A proline at the start of a short, largely hydrophobic helix marked the site on the target, a MobA-like NTP transferase domain-containing protein from Chloroflexota. Around it lay loops bearing further prolines, and another helix that presented a leucine and an arginine. All structures and binding outcomes described here were predicted in silico, and none was measured.

The target sequence was: MTSPPPLDDVVGIVLAGGRSSRFGADKLAVEVDARPLLHHALDAVAAVASRLIVVATPGAAPPLPADLEARVRVVHDPEPFGGPLVGLDAALAQAEAPIALVVAGDMPRMVPLVLRRLVATVGPGRPAVSLEVPGRIQPLPMALDVRTARPAATTVLERGGRALRDLLRELGAISIPAPVWLALDPAGATIVDIDRPADLDT

The starting design, a 78-residue minibinder, was: SPEEANARKAARIDDFFKKQKDHPDEIAKYDAAKDDGEALAEVVLEFLQKTGQYKEFVRALKGNDPDDPAFAGYTDDQ

Backbone model:
Amino acid sequence: MTSPPPLDDVVGIVLAGGRSSRFGADKLAVEVDARPLLHHALDAVAAVASRLIVVATPGAAPPLPADLEARVRVVHDPEPFGGPLVGLDAALAQAEAPIALVVAGDMPRMVPLVLRRLVATVGPGRPAVSLEVPGRIQPLPMALDVRTARPAATTVLERGGRALRDLLRELGAISIPAPVWLALDPAGATIVDIDRPADLDT
Amino acid sequence: SPEEANARKAARIDDFFKKQKDHPDEIAKYDAAKDDGEALAEVVLEFLQKTGQYKEFVRALKGNDPDDPAFAGYTDDQ
Repeated sequence: MTSPPPLDDVVGIVLAGGRSSRFGADKLAVEVDARPLLHHALDAVAAVASRLIVVATPGAAPPLPADLEARVRVVHDPEPFGGPLVGLDAALAQAEAPIALVVAGDMPRMVPLVLRRLVATVGPGRPAVSLEVPGRIQPLPMALDVRTARPAATTVLERGGRALRDLLRELGAISIPAPVWLALDPAGATIVDIDRPADLDT
Repeated sequence: SPEEANARKAARIDDFFKKQKDHPDEIAKYDAAKDDGEALAEVVLEFLQKTGQYKEFVRALKGNDPDDPAFAGYTDDQ
């Protein structure tokens, strides 16, 4: 009945940089179910990872739940319009756990059991794990072996790659089959993100 | 709603397994696991590995729900 405790060997990385033109500058403070959008993502990741890194735009003070403030380190994205891999690379440089669980800050309905399955699947020969979505590449959420992912992210950036899928390809990522993770999350809620105001109504 | 989507998908999984008459041991494992998501995920993984019925399972899960985020790029030809 009770949720398992968060894992000390996992750091959660929440990508909260960048902007949605459809929301203006502060999408992650817009409320979903009476709480900032970012709080939902942080709560889901905090159920799995003891320590959290929030990747934020320079100068930004992302809204943090009071009960998580001591567990969160804010890292500022050095190239705020340079693509998501730049922010992830900065966070990986600060990661002090062997496994990273990486999510977007605009995912309000991630199911912790799905996130746990991702981190549990990382292992020898599987340095990067994502969720299979039939018919498209779904980079987030993902779980990474930090020791392998850190130099890989640097290599991808040096070659001019900026997308998370470039990192997944470099690492030879595997995906959890859709029927397997949908057994944990039949609605597929884990992969839903909020990108425009109309998304708040679904 | 997420709860309605959960219920629809759970019913499709249940229907899919109940039709596996050639795999009575797998039906029994499903019945024991269906109320425990972690156990169910393991049963589903083992079932796919044993039977190879990935395409059949995905089609059963998709049903006729065009707004399902897990199948937003899927076509019946996959």

Binder helices 3 and 4 covered the target's short helix around that proline, Pro179. Helix 1 met target Pro186 and Ala187, and the C-terminal loop ran past target Pro134. This design served as the reference until a mutant outperformed it and took its place.

In the first mutant, binder Leu48, which rested on target Pro179 from helix 3, was changed to Phe. Computed binding went down, and leucine was retained. The phenylalanine still met Pro179, while binder Leu61 gained a contact with target Leu182 and the backbone of binder Ala72 hydrogen-bonded to target Arg136. These contacts did not explain the decline.

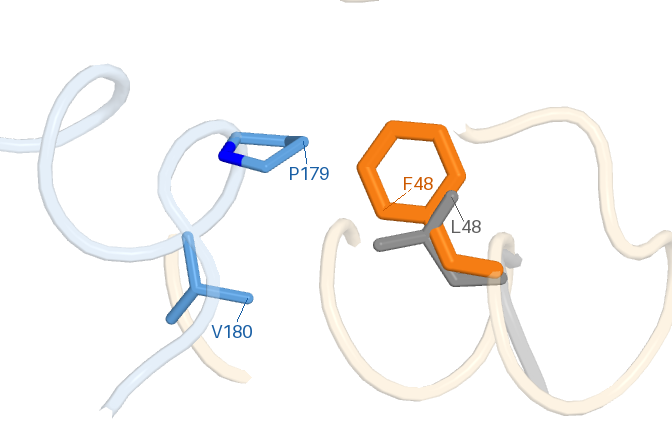
Leu48 to Phe beside target Pro179 and Val180, with the old side chain in gray, the new one in orange and target residues in blue. The close-ups each come from a single predicted structure, whose polar contacts are dashed; the text counts only contacts that most of the models share.

Ala72 to Asp altered a binder loop residue that only grazed target Arg136. The mutant came out far behind in the prediction and was set aside. It could not be placed reliably on the target, so the cause was uncertain, although the cost of stripping water from a carboxylate may have outweighed any attraction to the arginine.

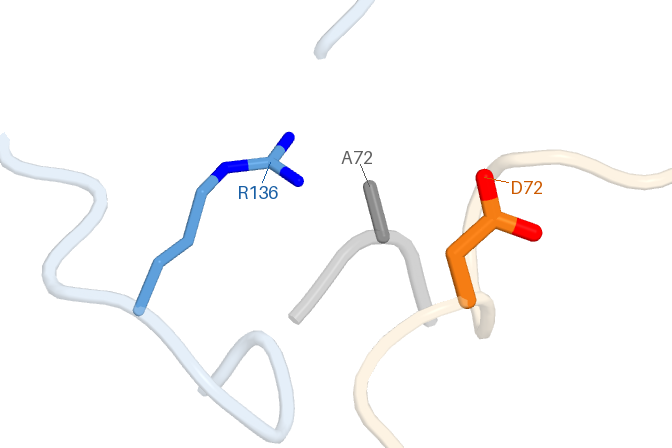
Ala72 to Asp, shown with target Arg136.

The neighboring Gly73, in light contact with target Pro134, Gly135 and Arg136, was changed to Leu. This was predicted to be strongly deleterious, and glycine stayed. No dependable bound arrangement emerged. The binder's loop may have needed a backbone shape that favors glycine, or lacked room for a side chain there.

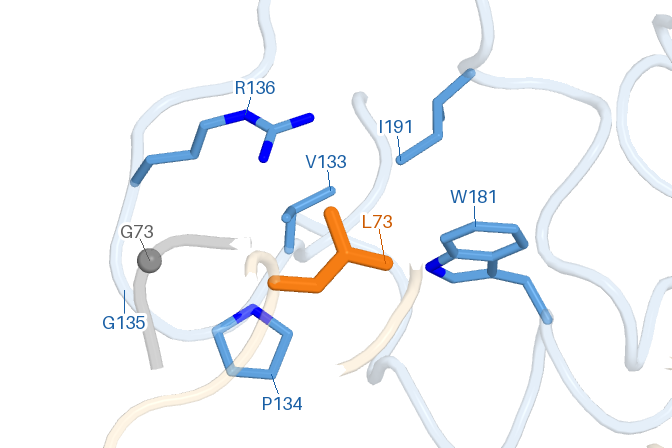
Gly73 to Leu, laid onto the reference pose near target Pro134, Gly135 and Arg136.

In helix 3, Leu40 to Glu replaced a side chain that lay against target Ala183. Computed binding fell sharply, leaving the reference as it was. The complex was poorly defined, plausibly because a charge had been put against a methyl group that could offer it no partner.

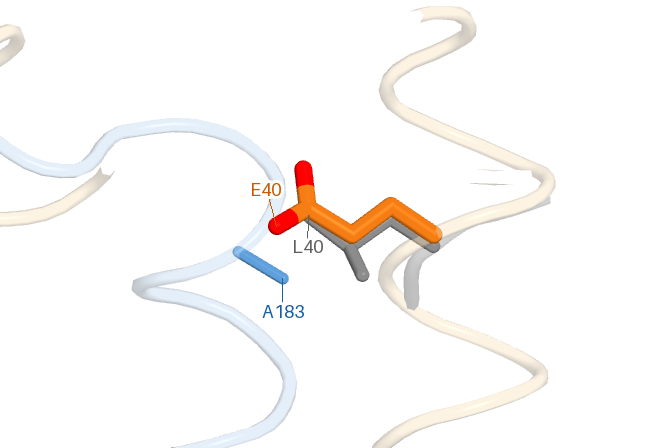
Leu40 to Glu, superimposed on the reference pose beside target Ala183.

Lys9 to Glu and Leu61 to Val were made together. The binder's lysine had leaned on target Pro186 and hydrogen-bonded to its backbone, and the leucine had touched target Pro179. The pair underperformed severely in silico and was dropped. No convincing complex was obtained. Glutamate could not donate the lysine's hydrogen bond and valine might have fallen short of Pro179, but the two effects were not separable.

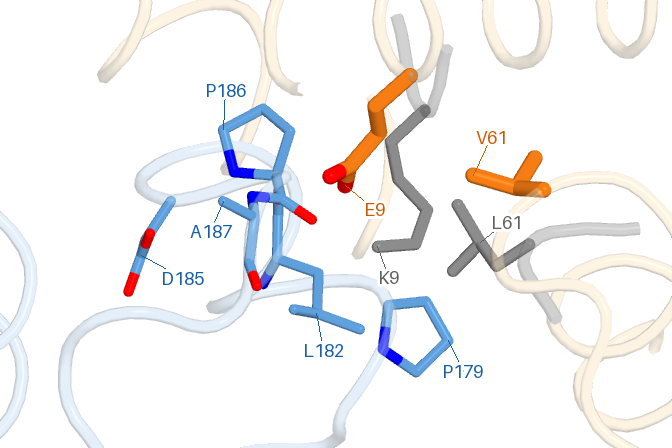
Lys9 to Glu and Leu61 to Val on the reference pose, with target Pro179, Leu182 and Pro186.

Another mutant combined Lys9 to Phe, at the same contact with target Pro186, with Glu38 to Met, where the binder touched target Leu113. It was predicted to bind far worse, and neither change was kept. Its position on the target was again uncertain. Both mutants lacking Lys9 had fared badly, suggesting that its hydrogen bond mattered, though each carried a second change.

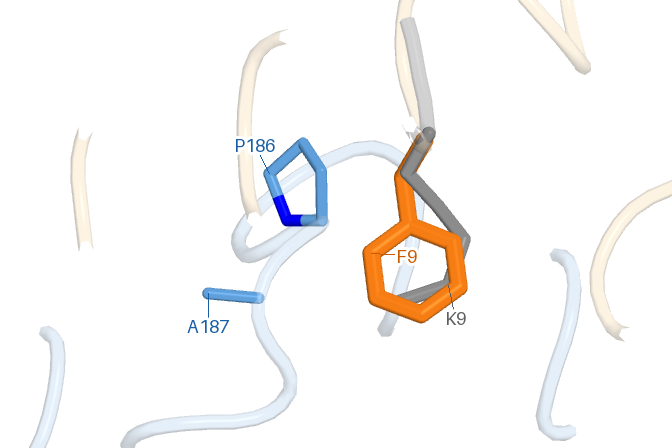
Lys9 to Phe, overlaid on the reference pose next to target Pro186 and Ala187.

Binder Gly37, early in helix 3, brushed target Ala183 and Leu184 and was changed to Pro. The mutant came out ahead in the prediction and became the reference. The proline ring settled against Leu184, and the backbone of binder Ala72 gained a hydrogen bond to target Arg136. Proline is well tolerated in the first turn of a helix, and here it probably added nonpolar contact while stiffening the backbone.

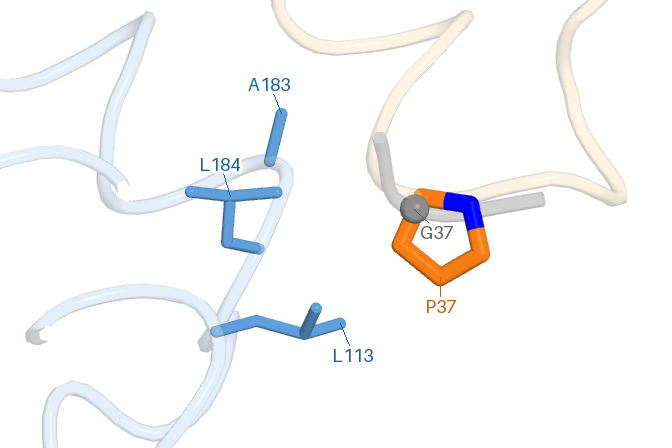
Gly37 to Pro among target Leu113, Ala183 and Leu184.

One turn along, Ala41 to Leu enlarged a binder residue already seated on target Leu184. Computed binding dropped steeply, so alanine remained. The mutant found no reliable placement, as might be expected if the helices approached too closely there to admit a leucine.

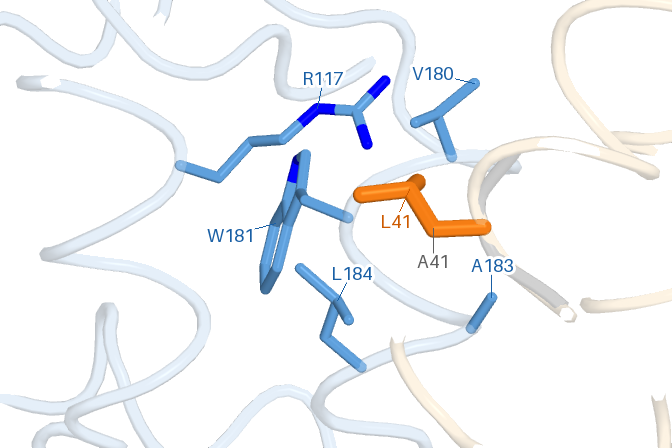
Ala41 to Leu, laid onto the reference pose with target Arg117, Val180 and Leu184.

Binder Asn6, which hydrogen-bonded from helix 1 to the backbone of target Ala187, was changed to Ala. This was predicted to be beneficial and was carried forward with Pro37. The alanine lay against target Pro186 and Ala187, while binder Ala5 lost its contact with Ala187. A small nonpolar group apparently suited this loop better than an amide did, even at the price of a hydrogen bond.

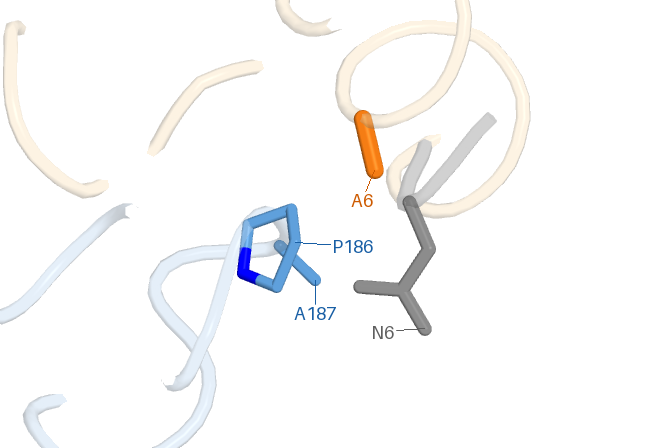
Asn6 to Ala beside target Pro186 and Ala187.

Leu45 to Glu and Tyr74 to Asp placed acids where the binder had touched target Val180 and Pro134, respectively. Together they were predicted to be neutral, and the reference stood. Both contacts persisted, Glu45 added a salt bridge to target Arg117, and binder Ala70 reached target Trp181. These additions may have offset a loss of hydrophobic surface.

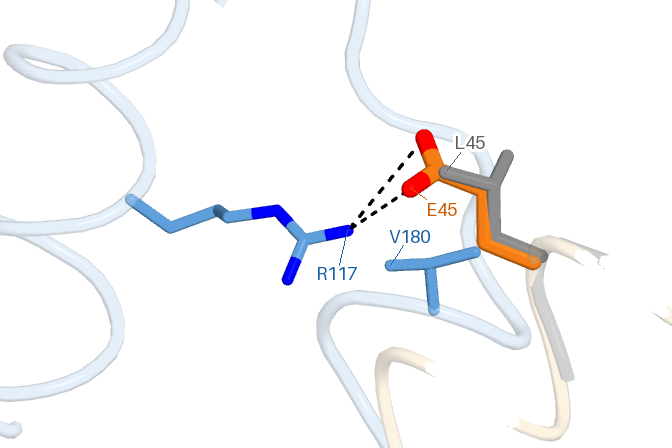
Leu45 to Glu with target Arg117 and Val180.

Ala10 to Lys was paired with Glu42 to Asp. The binder's alanine had no persistent target contact, whereas the glutamate formed a salt bridge with target Arg117. This mutant outperformed the reference in silico and replaced it. Lys10 extended to target Pro186 and Asp42 preserved the salt bridge, although binder Tyr54 lost contact with target Pro179. The benefit could have come from the lysine's packing, the shorter acid, or both.

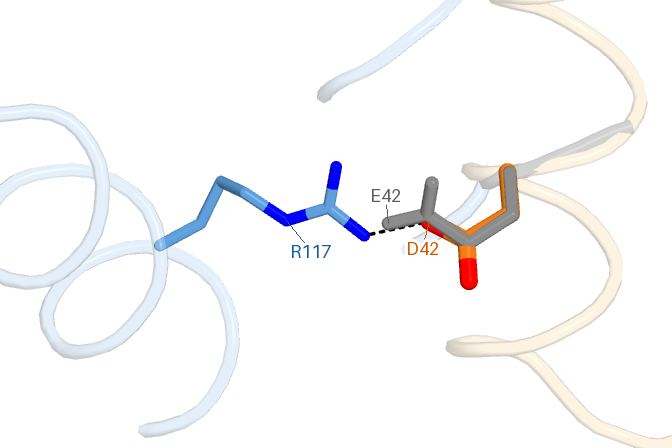
Glu42 to Asp, shown with target Arg117.

Asp14 to Ala removed a charge from a helix 1 position that had no lasting contact with the target. Computed binding was essentially unchanged, and the change was not adopted. Alanine made no steady contact either, consistent with a position outside the interface.

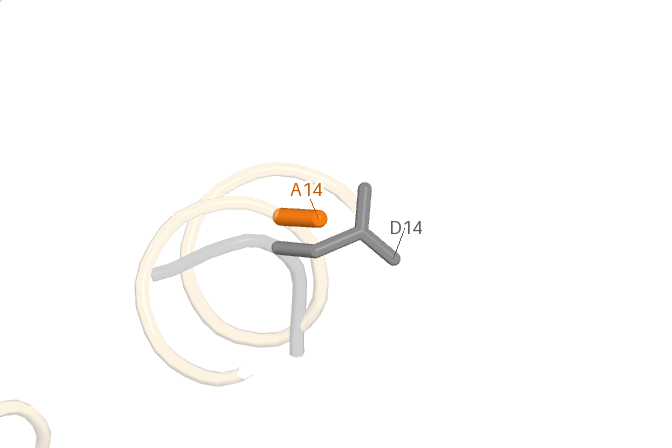
Asp14 to Ala, with no target residue near enough to draw.

Pro37 to Met and Phe71 to Trp involved the binder's proline on target Leu184 and its loop phenylalanine on target Pro134 and Leu182. The prediction put this mutant far behind, and it was discarded. Met37 touched target Leu113, Leu184 and Pro186, and Trp71 kept the phenylalanine's partners, but binder Val58 parted from target Pro134 and binder Pro69 from target Gly188. Added bulk at either position may have disturbed the fit elsewhere.

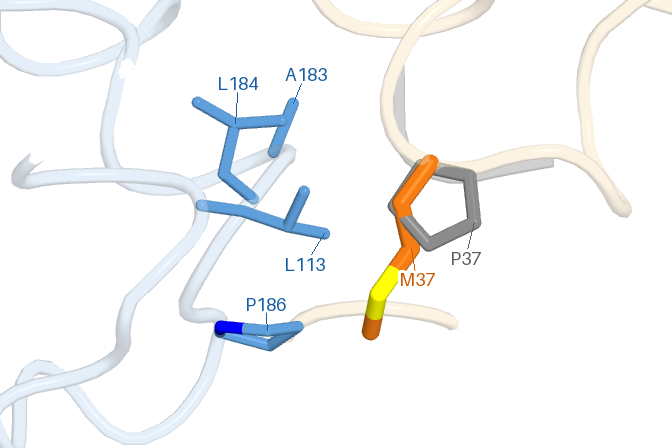
Pro37 to Met among target Leu113, Ala183, Leu184 and Pro186.

Binder Val44, which sat on target Pro179 and Val180, was changed to Ile. The mutant came out about level in the prediction, so valine was kept. Isoleucine held the same partners, while binder Ala41 gained target Val180 and binder Pro69 lost target Gly188. The extra carbon seemed to be accommodated without net advantage.

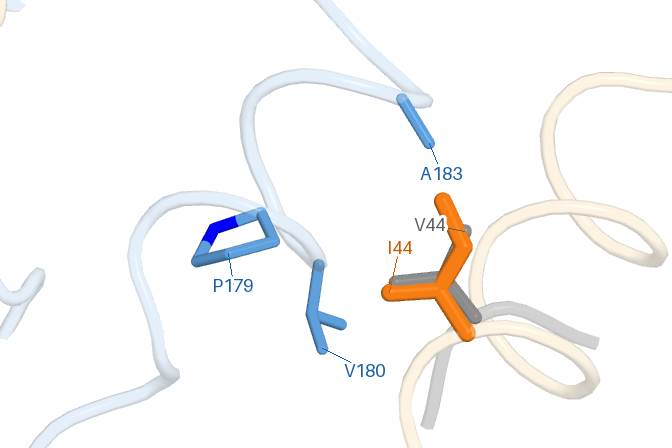
Val44 to Ile beside target Pro179, Val180 and Ala183.

Thr75 to Ser trimmed a binder loop residue that did not consistently touch the target. It was predicted to be neutral and was not retained. Binder Tyr54 regained target Pro179, but the serine found no stable partner, suggesting that the missing methyl group had contributed little.

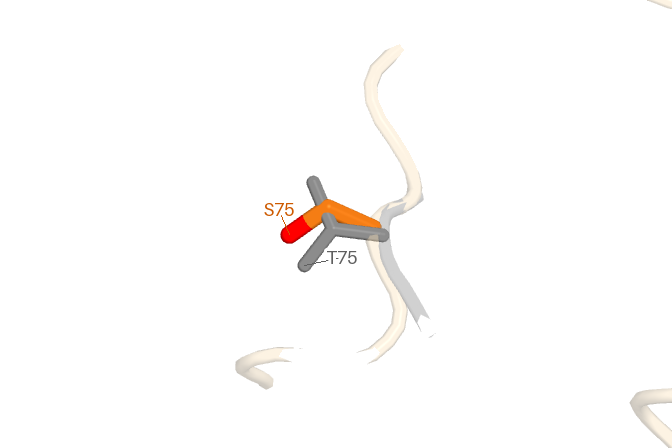
Thr75 to Ser, with no target residue within drawing range.

The best design overall carried Asn6 to Ala, Ala10 to Lys, Gly37 to Pro and Glu42 to Asp. It was predicted to bind far better than the starting design, with a confidently modelled interface.

Its sequence was: SPEEAAARKKARIDDFFKKQKDHPDEIAKYDAAKDDPEALADVVLEFLQKTGQYKEFVRALKGNDPDDPAFAGYTDDQ

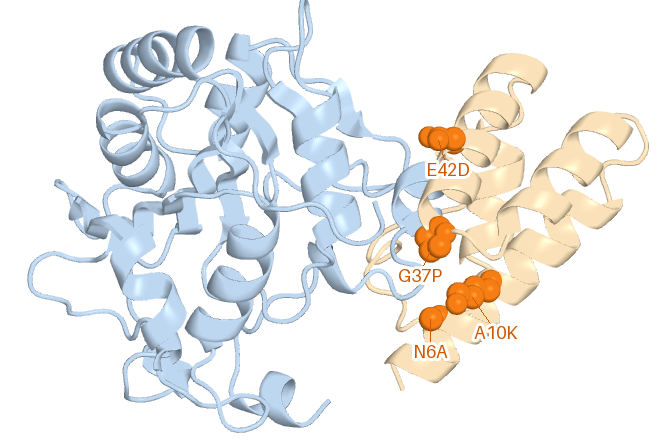
The final complex, with the target in pale blue, the binder in pale orange and side chains that differ from the start as orange spheres.

Taken together, the predictions favored a closely fitted nonpolar face over the target's short helix. Binder Val44, Leu48, Phe57, Val58 and Leu61 surrounded target Pro179, Leu40 covered target Ala183, and a proline at 37 and a small alanine at 41 met target Leu184. At target Pro186 and Ala187, the preferred binder offered alanine at 6 and a hydrogen-bonding lysine at 9. A lysine at 10 and an aspartate at 42, the latter facing target Arg117, were favored as a pair. The binder's loop laid Phe71 on target Pro134 and Leu182 and fared best with Ala72 and Gly73 left small.

The predictions argued against acids at binder positions 40 and 72, and against larger side chains at 41, 48 and 73. Replacing Lys9 or Pro37 and Phe71 also appeared risky, though only in double mutants. Isoleucine at 44, paired acids at 45 and 74, and the changes at 14 and 75 were tolerated without raising computed binding.